A nanobody against a peptidyl-prolyl cis-trans isomerase

A tryptophan on a short helix was the most distinctive residue of the site studied on this peptidyl-prolyl cis-trans isomerase, an enzyme that rotates the peptide bond preceding proline. All structures and outcomes below came from computation, and none was checked by experiment.

Target sequence: MPRQPGTYAIFNTSEGNIVCRLFEKDAPKTLQNFTELAEGKREWVHPNTRKKSSDRLYDGTIFHRVIPNFMIQGGDPQGTGMGGPGYQFEDETRGSSHKFDKPGKLAMANAGPNTNGSQFFITVAATDWLTGKHTIFGEVIEGQDVVDKIANLPRGRQDRPNKDVKLQSVEIERV

Starting nanobody sequence: DVQLVESGGGLVQPGGSLRLSCAASESISGSEVLAWYRQGPGEQRELVAVIVGETRTHYADSVKGRFTISRDNAKNMVYLLMSNLRPEDTAVYYCNRPFRSPWGQGTQVTVSS

Backbone model:
């Protein structure tokens, strides 16, 4: 079936594909950041090398932290939760109509107000206590079963899956 | 990085109570989201309770009505008061901020007669 007009992110993971519709109107800066990092159209600084890069940031990253009844988290080029793209930017939560009132929300991870970088998470449950604290920039339209599967994989210290779950690529589809 | 250290676990009979403590190594913002998690034997870690600011709380269904999360910003402490404990509450309990790592060592709670 053809997709409705809009911008979509296709997460090609080692566990299957996840498709999110992105919210251009509600989170334009976040969406620009995410799509440009995904497509290799934005300069960033690799946390390990401290050198500038224009590589597709999300290609080959992992979901480094997965928690049942909560979310899966990825988008760190360092793969630890401590990294990012070498810059931070403001939240886009004011005026947003989106809430964490059901599973399948795509949102920016952060270290407090206005500390967005590259890390993101996808929810597997309602997490309404996050509403207003994290920019919601998309929602799952296909592959919630893949998200749920990843959240329940066996994991070790730091909630890292015992076998890495690779985010092989993020493809941006503009319809 | 802020270290969070859990304490106050122990052996308790069913129906009993415990208060867990989480001490932060430095001041935590009053607006920070803080949470307790637990991992039972052979189980995966799960979210148990959340506090947003000083008063807004959220609980997993399995503990709602029995557990109370609170914080004391002057002491850099977060607490989990556990009442009417059941054998299935047996777990290592962890305190953390939802999107931060690393995890601490946790504190063992064992509910057994």
């Amino acid at each position: 079936m053809p997709r409705q007009p809009g911008t979509y992110a296709i997460f090609n993971t080692s566990e299957g594909n996840i498709v999110c519709r992105l919210f251009e109107k509600d989170a334009p800066k976040t969406l620009q950041n995410f799509t440009e990092l995904a497509e290799g159209k934005r300069e960033w600084v690799h946390p390990n090398t401290r050198k500038k890069s224009s590589d597709r940031l999300y290609d080959g990253t992992i979901f480094h932290r997965v928690i049942p009844n909560f979310m899966i988290q990825g988008g760190d080029p360092q793969g630890t939760g401590m990294g990012g793209p070498g810059y931070q930017f403001e939240d886009e939560t004011r005026g947003s109509s989106h809430k964490f009132d059901k599973p399948g929300k795509l949102a920016m991870a952060n270290a407090g107000p206005n500390t967005n970088g590259s890390q993101f998470f996808i929810t597997v449950a309602a997490t309404d206590w996050l509403t207003g604290k994290h920019t919601i920039f998309g929602e799952v339209i296909e592959g919630q079963d893949v998200v749920d599967k990843i959240a329940n994989l066996p994991r070790g210290r730091q909630d890292r899956p015992n076998k890495d779950v690779k985010l092989q690529s993020v493809e941006i589809e503009r319809v | 990085d802020v270290q969070l250290v859990e304490s106050g676990g122990g052996l308790v009979q069913p129906g009993g109570s415990l208060r867990l403590s989480c001490a932060a190594s430095e001041s935590i913002s009053g607006s920070e989201v803080l949470a307790w998690y637990r991992q039972g034997p052979g189980e995966q870690r799960e979210l148990v309770a959340v506090i947003v600011g000083e008063t807004r709380t959220h609980y997993a269904d399995s503990v709602k009505g029995r557990f109370t999360i609170s914080r004391d910003n002057a002491k850099n402490m977060v607490y989990l008061l556990m009442s009417n404990l059941r054998p299935e509450d047996t777990a290592v309990y962890y305190c953390n901020r939802p999107f931060r790592s690393p995890w601490g060592q946790g504190t063992q709670v064992t509910v057994s007669s």

Numbering is sequential along each chain and follows no antibody scheme. Every mutation was made in the nanobody, and each step was compared with the incumbent, the best design up to that point. The starting design had no reliably modelled position on the target.

Step 1. S31N in CDR1, with F99Y and P102R in CDR3, was predicted to weaken binding. All three added polarity, but neither design docked convincingly, so contacts could not explain the result.

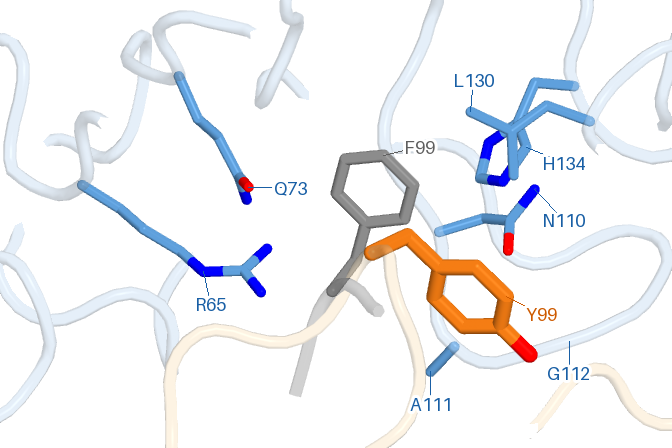
F99Y near target R65, Q73, L130 and H134, with the old side chain gray, the new one orange and target residues blue. In every panel, a dashed line is a polar contact in that particular model; the text counts only contacts that most of the models share.

Step 2. Predicted affinity was lower with V50N in CDR2 and R100K and S101P in CDR3. Proline restricts a loop and asparagine replaces a hydrophobic group, but the placement remained too uncertain to suggest a cause.

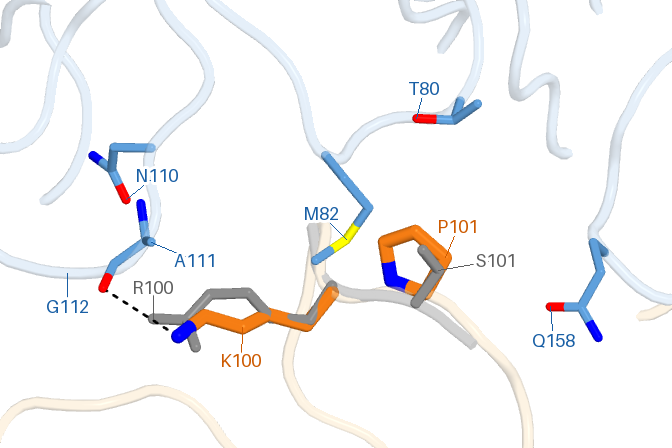
R100K and S101P near target M82, N110 and A111.

Step 3. S31D (CDR1), H58W (CDR2) and S101G (CDR3) were predicted to strengthen binding, giving a new incumbent. A credible complex emerged: D31 formed a salt bridge with target K133 and lay against P113, W58 packed against target W129, and G101 grazed target R65 and M82. Charge pairing and aromatic packing both plausibly contributed, though their shares could not be separated.

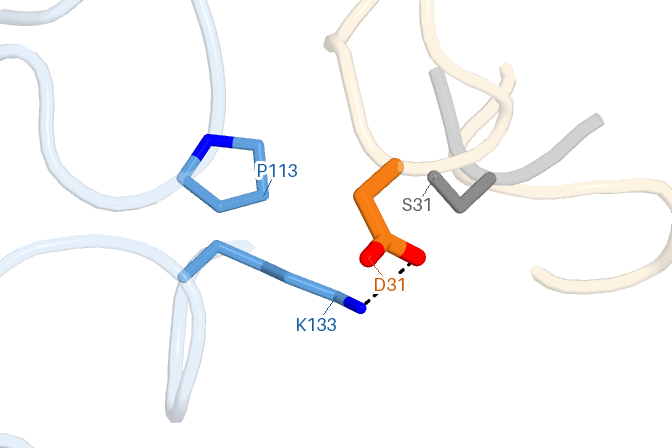
S31D with target P113 and K133.

Step 4. D31N in CDR1, together with N96V and R100G in CDR3, was expected to hurt, and the variant stepped back to an uncertain placement. D31N removed the charge paired with target K133. R100 had packed on target A111 and made a backbone hydrogen bond to R65, which N96 only brushed.

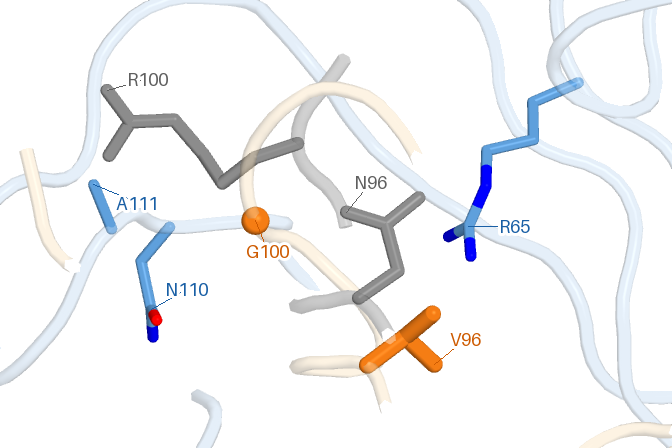
R100G and N96V with target R65, N110 and A111.

Step 5. Predicted binding was improved by G30S in CDR1 with R97I and F99M in CDR3, and all three were kept. Neither S30 nor I97 touched the target steadily. M99 retained the packing of F99 against target F70, F121, L130 and H134, but lost contact with M71, Q73 and A109. Elsewhere, D31 gained a backbone hydrogen bond to target K133 and P98 settled against W129, while R45, R56 and W103 lost contacts. This mixed exchange did not clearly explain the gain.

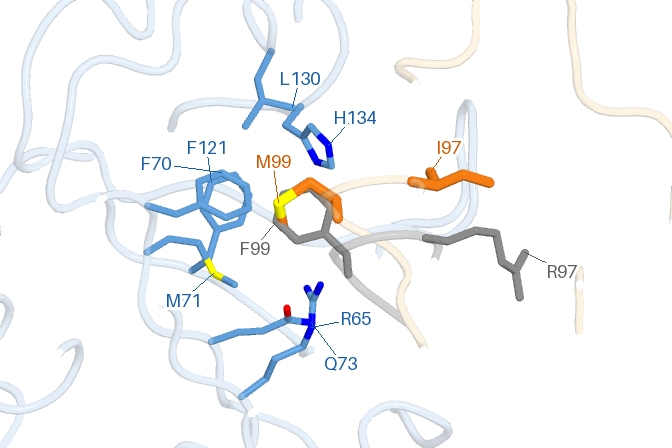
F99M and R97I with target R65, F70, F121, L130 and H134.

Step 6. N96L, at the base of CDR3, was predicted to strengthen binding greatly and became the incumbent. Like asparagine, leucine only skimmed target R65, but framework W103 gained a backbone hydrogen bond to target R157. The benefit may therefore have been indirect, with leucine supporting the shape of the loop.

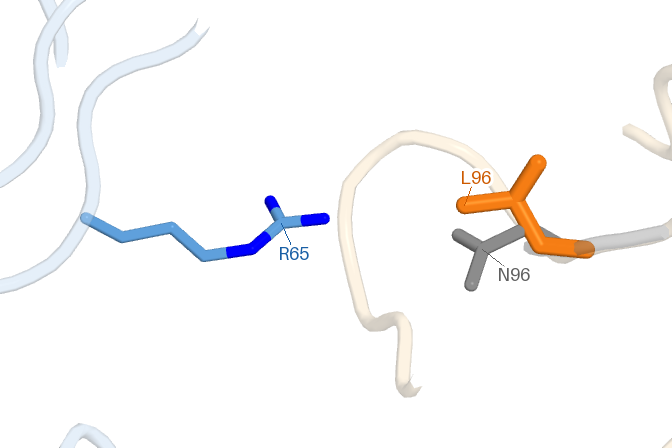
N96L beside target R65.

Step 7. Predicted affinity was much lower with S30G in CDR1 and L96N and M99L in CDR3. Contacts at positions 30 and 96 were unchanged. L99 touched the same hydrophobic pocket as M99, but lacked the backbone hydrogen bond to target R65 that M99 made in the incumbent. Given step 6, reverting L96 probably accounted for part of the loss.

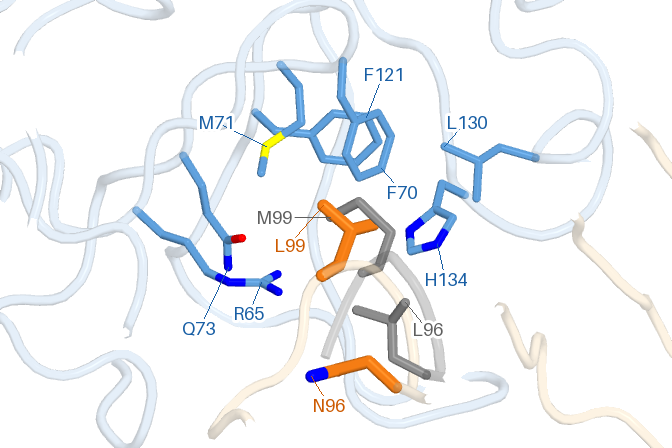
M99L and L96N with target R65, F70, M71, F121 and L130.

Step 8. V33I (CDR1), V50L (CDR2) and R100K (CDR3) were predicted to be highly damaging, and no dependable complex remained. Both valines had packed against target W129, with V33 also touching K133, so larger side chains may have crowded that surface. The change at R100, which had only faint contacts, could also have been responsible.

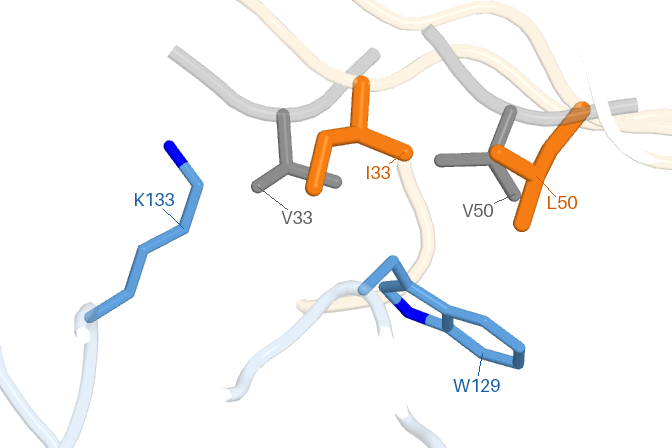
V33I and V50L with target W129 and K133.

Step 9. With V50H and V52K in CDR2 and M99H in CDR3, predicted binding was sharply reduced. The valines had lain against target W129 and the methionine in the hydrophobic pocket. Polar replacements probably suited these surfaces poorly, although the variant could not be placed reliably.

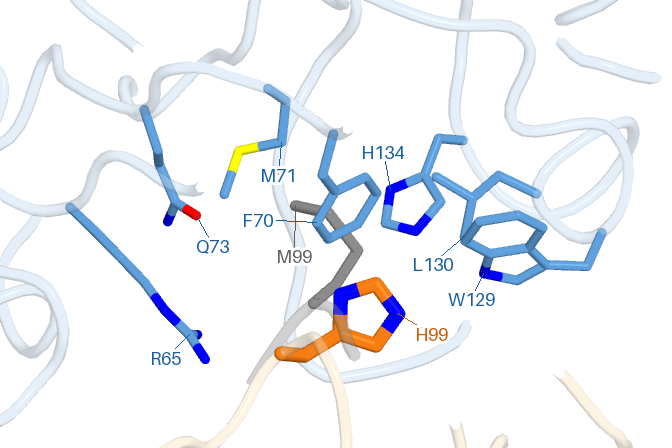
M99H with target R65, F70, L130 and H134.

Step 10. V50I in CDR2, with P98F and G101Q in CDR3, was expected to hurt considerably, and the docking became uncertain. P98 had packed against target F70 and W129 while its backbone bonded to R65; V50 had touched W129, and G101 had grazed R65. Each replacement added bulk, and those in CDR3 may also have reshaped the loop.

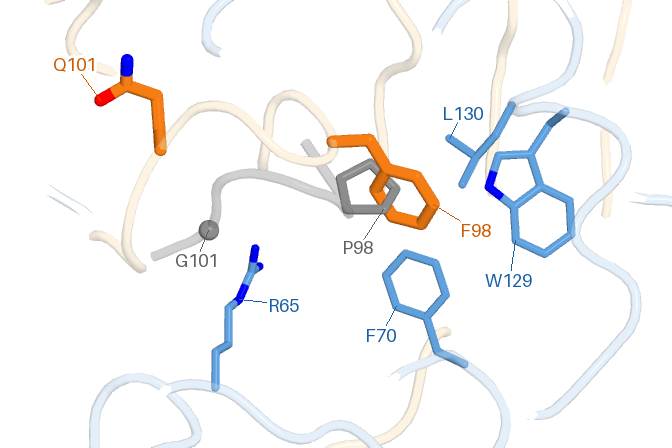
P98F and G101Q with target R65, F70 and W129.

Step 11. R56K and W58F in CDR2, with L96M in CDR3, were predicted to weaken binding substantially. F58 still packed against target W129, and M96 brushed R65 and I67, but K56 lost the arginine's hydrogen bond to the W129 backbone. The salt bridge from D31 to target K133 and the contacts of W103 with Q158 also disappeared, suggesting a wider loosening.

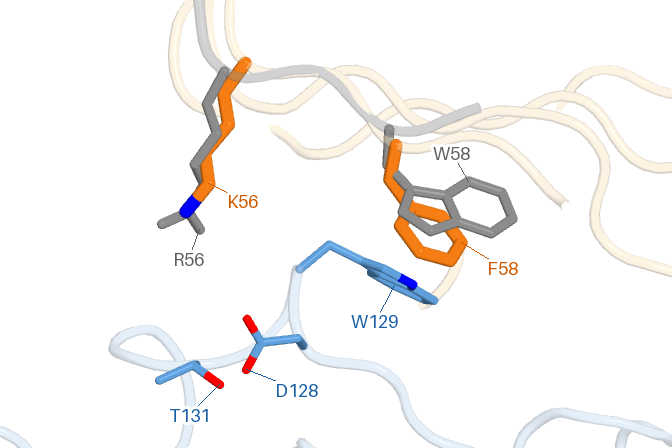
W58F and R56K with target D128, W129 and T131.

Step 12. R56M alone, in CDR2, gave a much lower predicted affinity. Methionine could not replace the hydrogen bond to the target W129 backbone, and the D31 salt bridge was lost again. Since lysine had not held the bond either, the reach and hydrogen-bonding geometry of arginine seemed to matter beyond its charge.

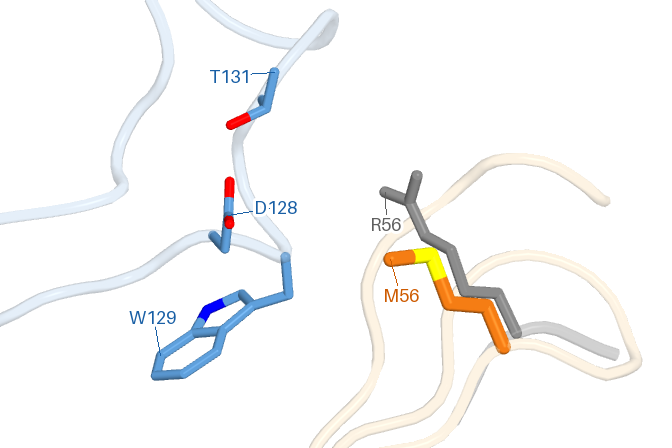
R56M with target D128, W129 and T131.

Step 13. Predicted binding fell steeply with V52P in CDR2 and L96V and P98S in CDR3, leaving no trustworthy placement. V52 and P98 had both packed against target W129, and L96 had been favored in step 6. Moving proline into one loop and out of another may have disturbed both.

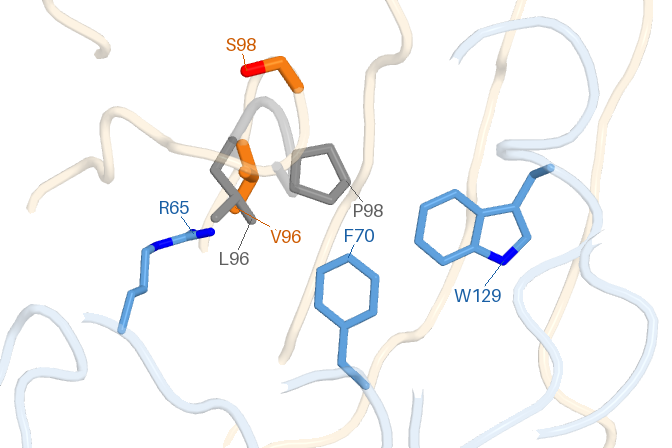
P98S and L96V, laid onto the earlier design's pose, with target R65, F70 and W129.

Step 14. The combination of D31N (CDR1), R56Q (CDR2) and R100Q (CDR3) was predicted to be very damaging. N31 kept the backbone hydrogen bond to target K133 but could not form the salt bridge. Q56 made no steady contact, Q100 no longer brushed target N110 and A111, and W103 lost its bond to R157. Any of the removed charges could have mattered.

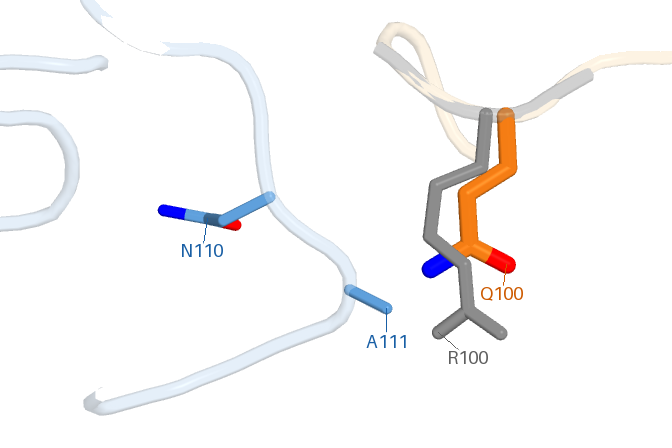
R100Q with target N110 and A111.

Step 15. R100S in CDR3 was predicted to weaken binding severely, and the complex could no longer be modelled with confidence. R100 had only skimmed target R65, N110 and A111, so its contacts did not explain so large an effect.

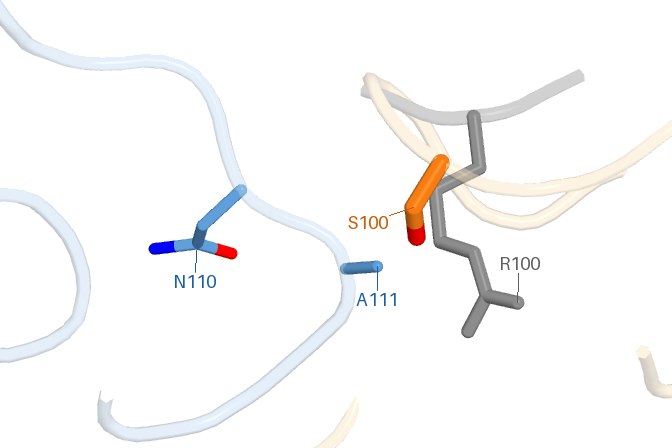
R100S with target N110 and A111.

Step 16. S30G (CDR1), W58H (CDR2) and M99F (CDR3), all returns to starting residues, were expected to hurt greatly. Position 30 still made no steady contact, and H58 met target W129 with a smaller ring. F99 occupied the pocket but lost M71 and the backbone bond to R65. P98 also left target W129, and W103 lost its backbone bonds to R157 and Q158, suggesting that CDR3 had shifted.

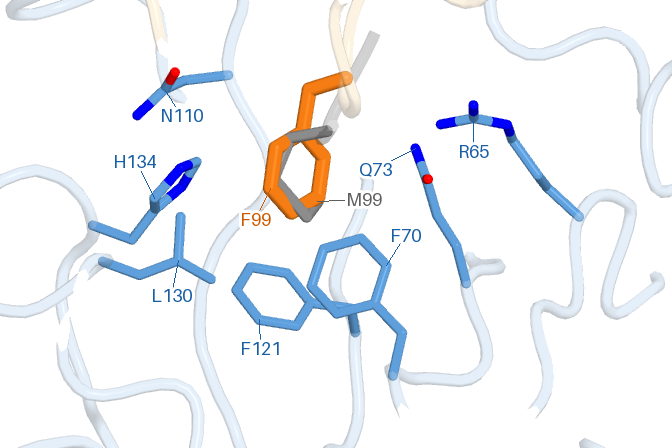
M99F with target R65, F70, F121, L130 and H134.

The best design overall came from step 6 and carried G30S, S31D, H58W, N96L, R97I, F99M and S101G. Its predicted binding was far stronger than that of the starting design, with a confidently modelled interface.

Final nanobody sequence: DVQLVESGGGLVQPGGSLRLSCAASESISSDEVLAWYRQGPGEQRELVAVIVGETRTWYADSVKGRFTISRDNAKNMVYLLMSNLRPEDTAVYYCLIPMRGPWGQGTQVTVSS

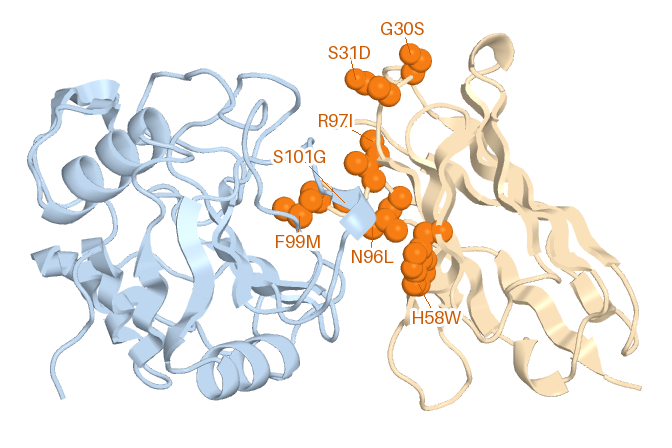
The final complex, with the target pale blue, the nanobody pale orange and side chains that differ from the start as orange spheres.

The predictions favored surrounding target W129 with hydrophobic nanobody side chains: compact V33, V50, V52 and P98, framework L47 and the large ring of W58. They favored methionine at 99 in the pocket formed by target F70, M71, F121, L130 and H134, with the backbone of P98 and M99 bonded to R65. Around this core, they favored an acidic residue at 31 for target K133 and arginine at 56 for the W129 backbone. Framework R45, W103 and G104 engaged the target loop from R157 to D159 but were never varied.

Single mutations supported L96, R56 and R100 most directly, even though L96 and R100 made little contact; the other preferences rested on combined changes. The predictions argued against replacing either arginine, enlarging the valines or making them polar, exchanging P98, or putting a ring at position 99.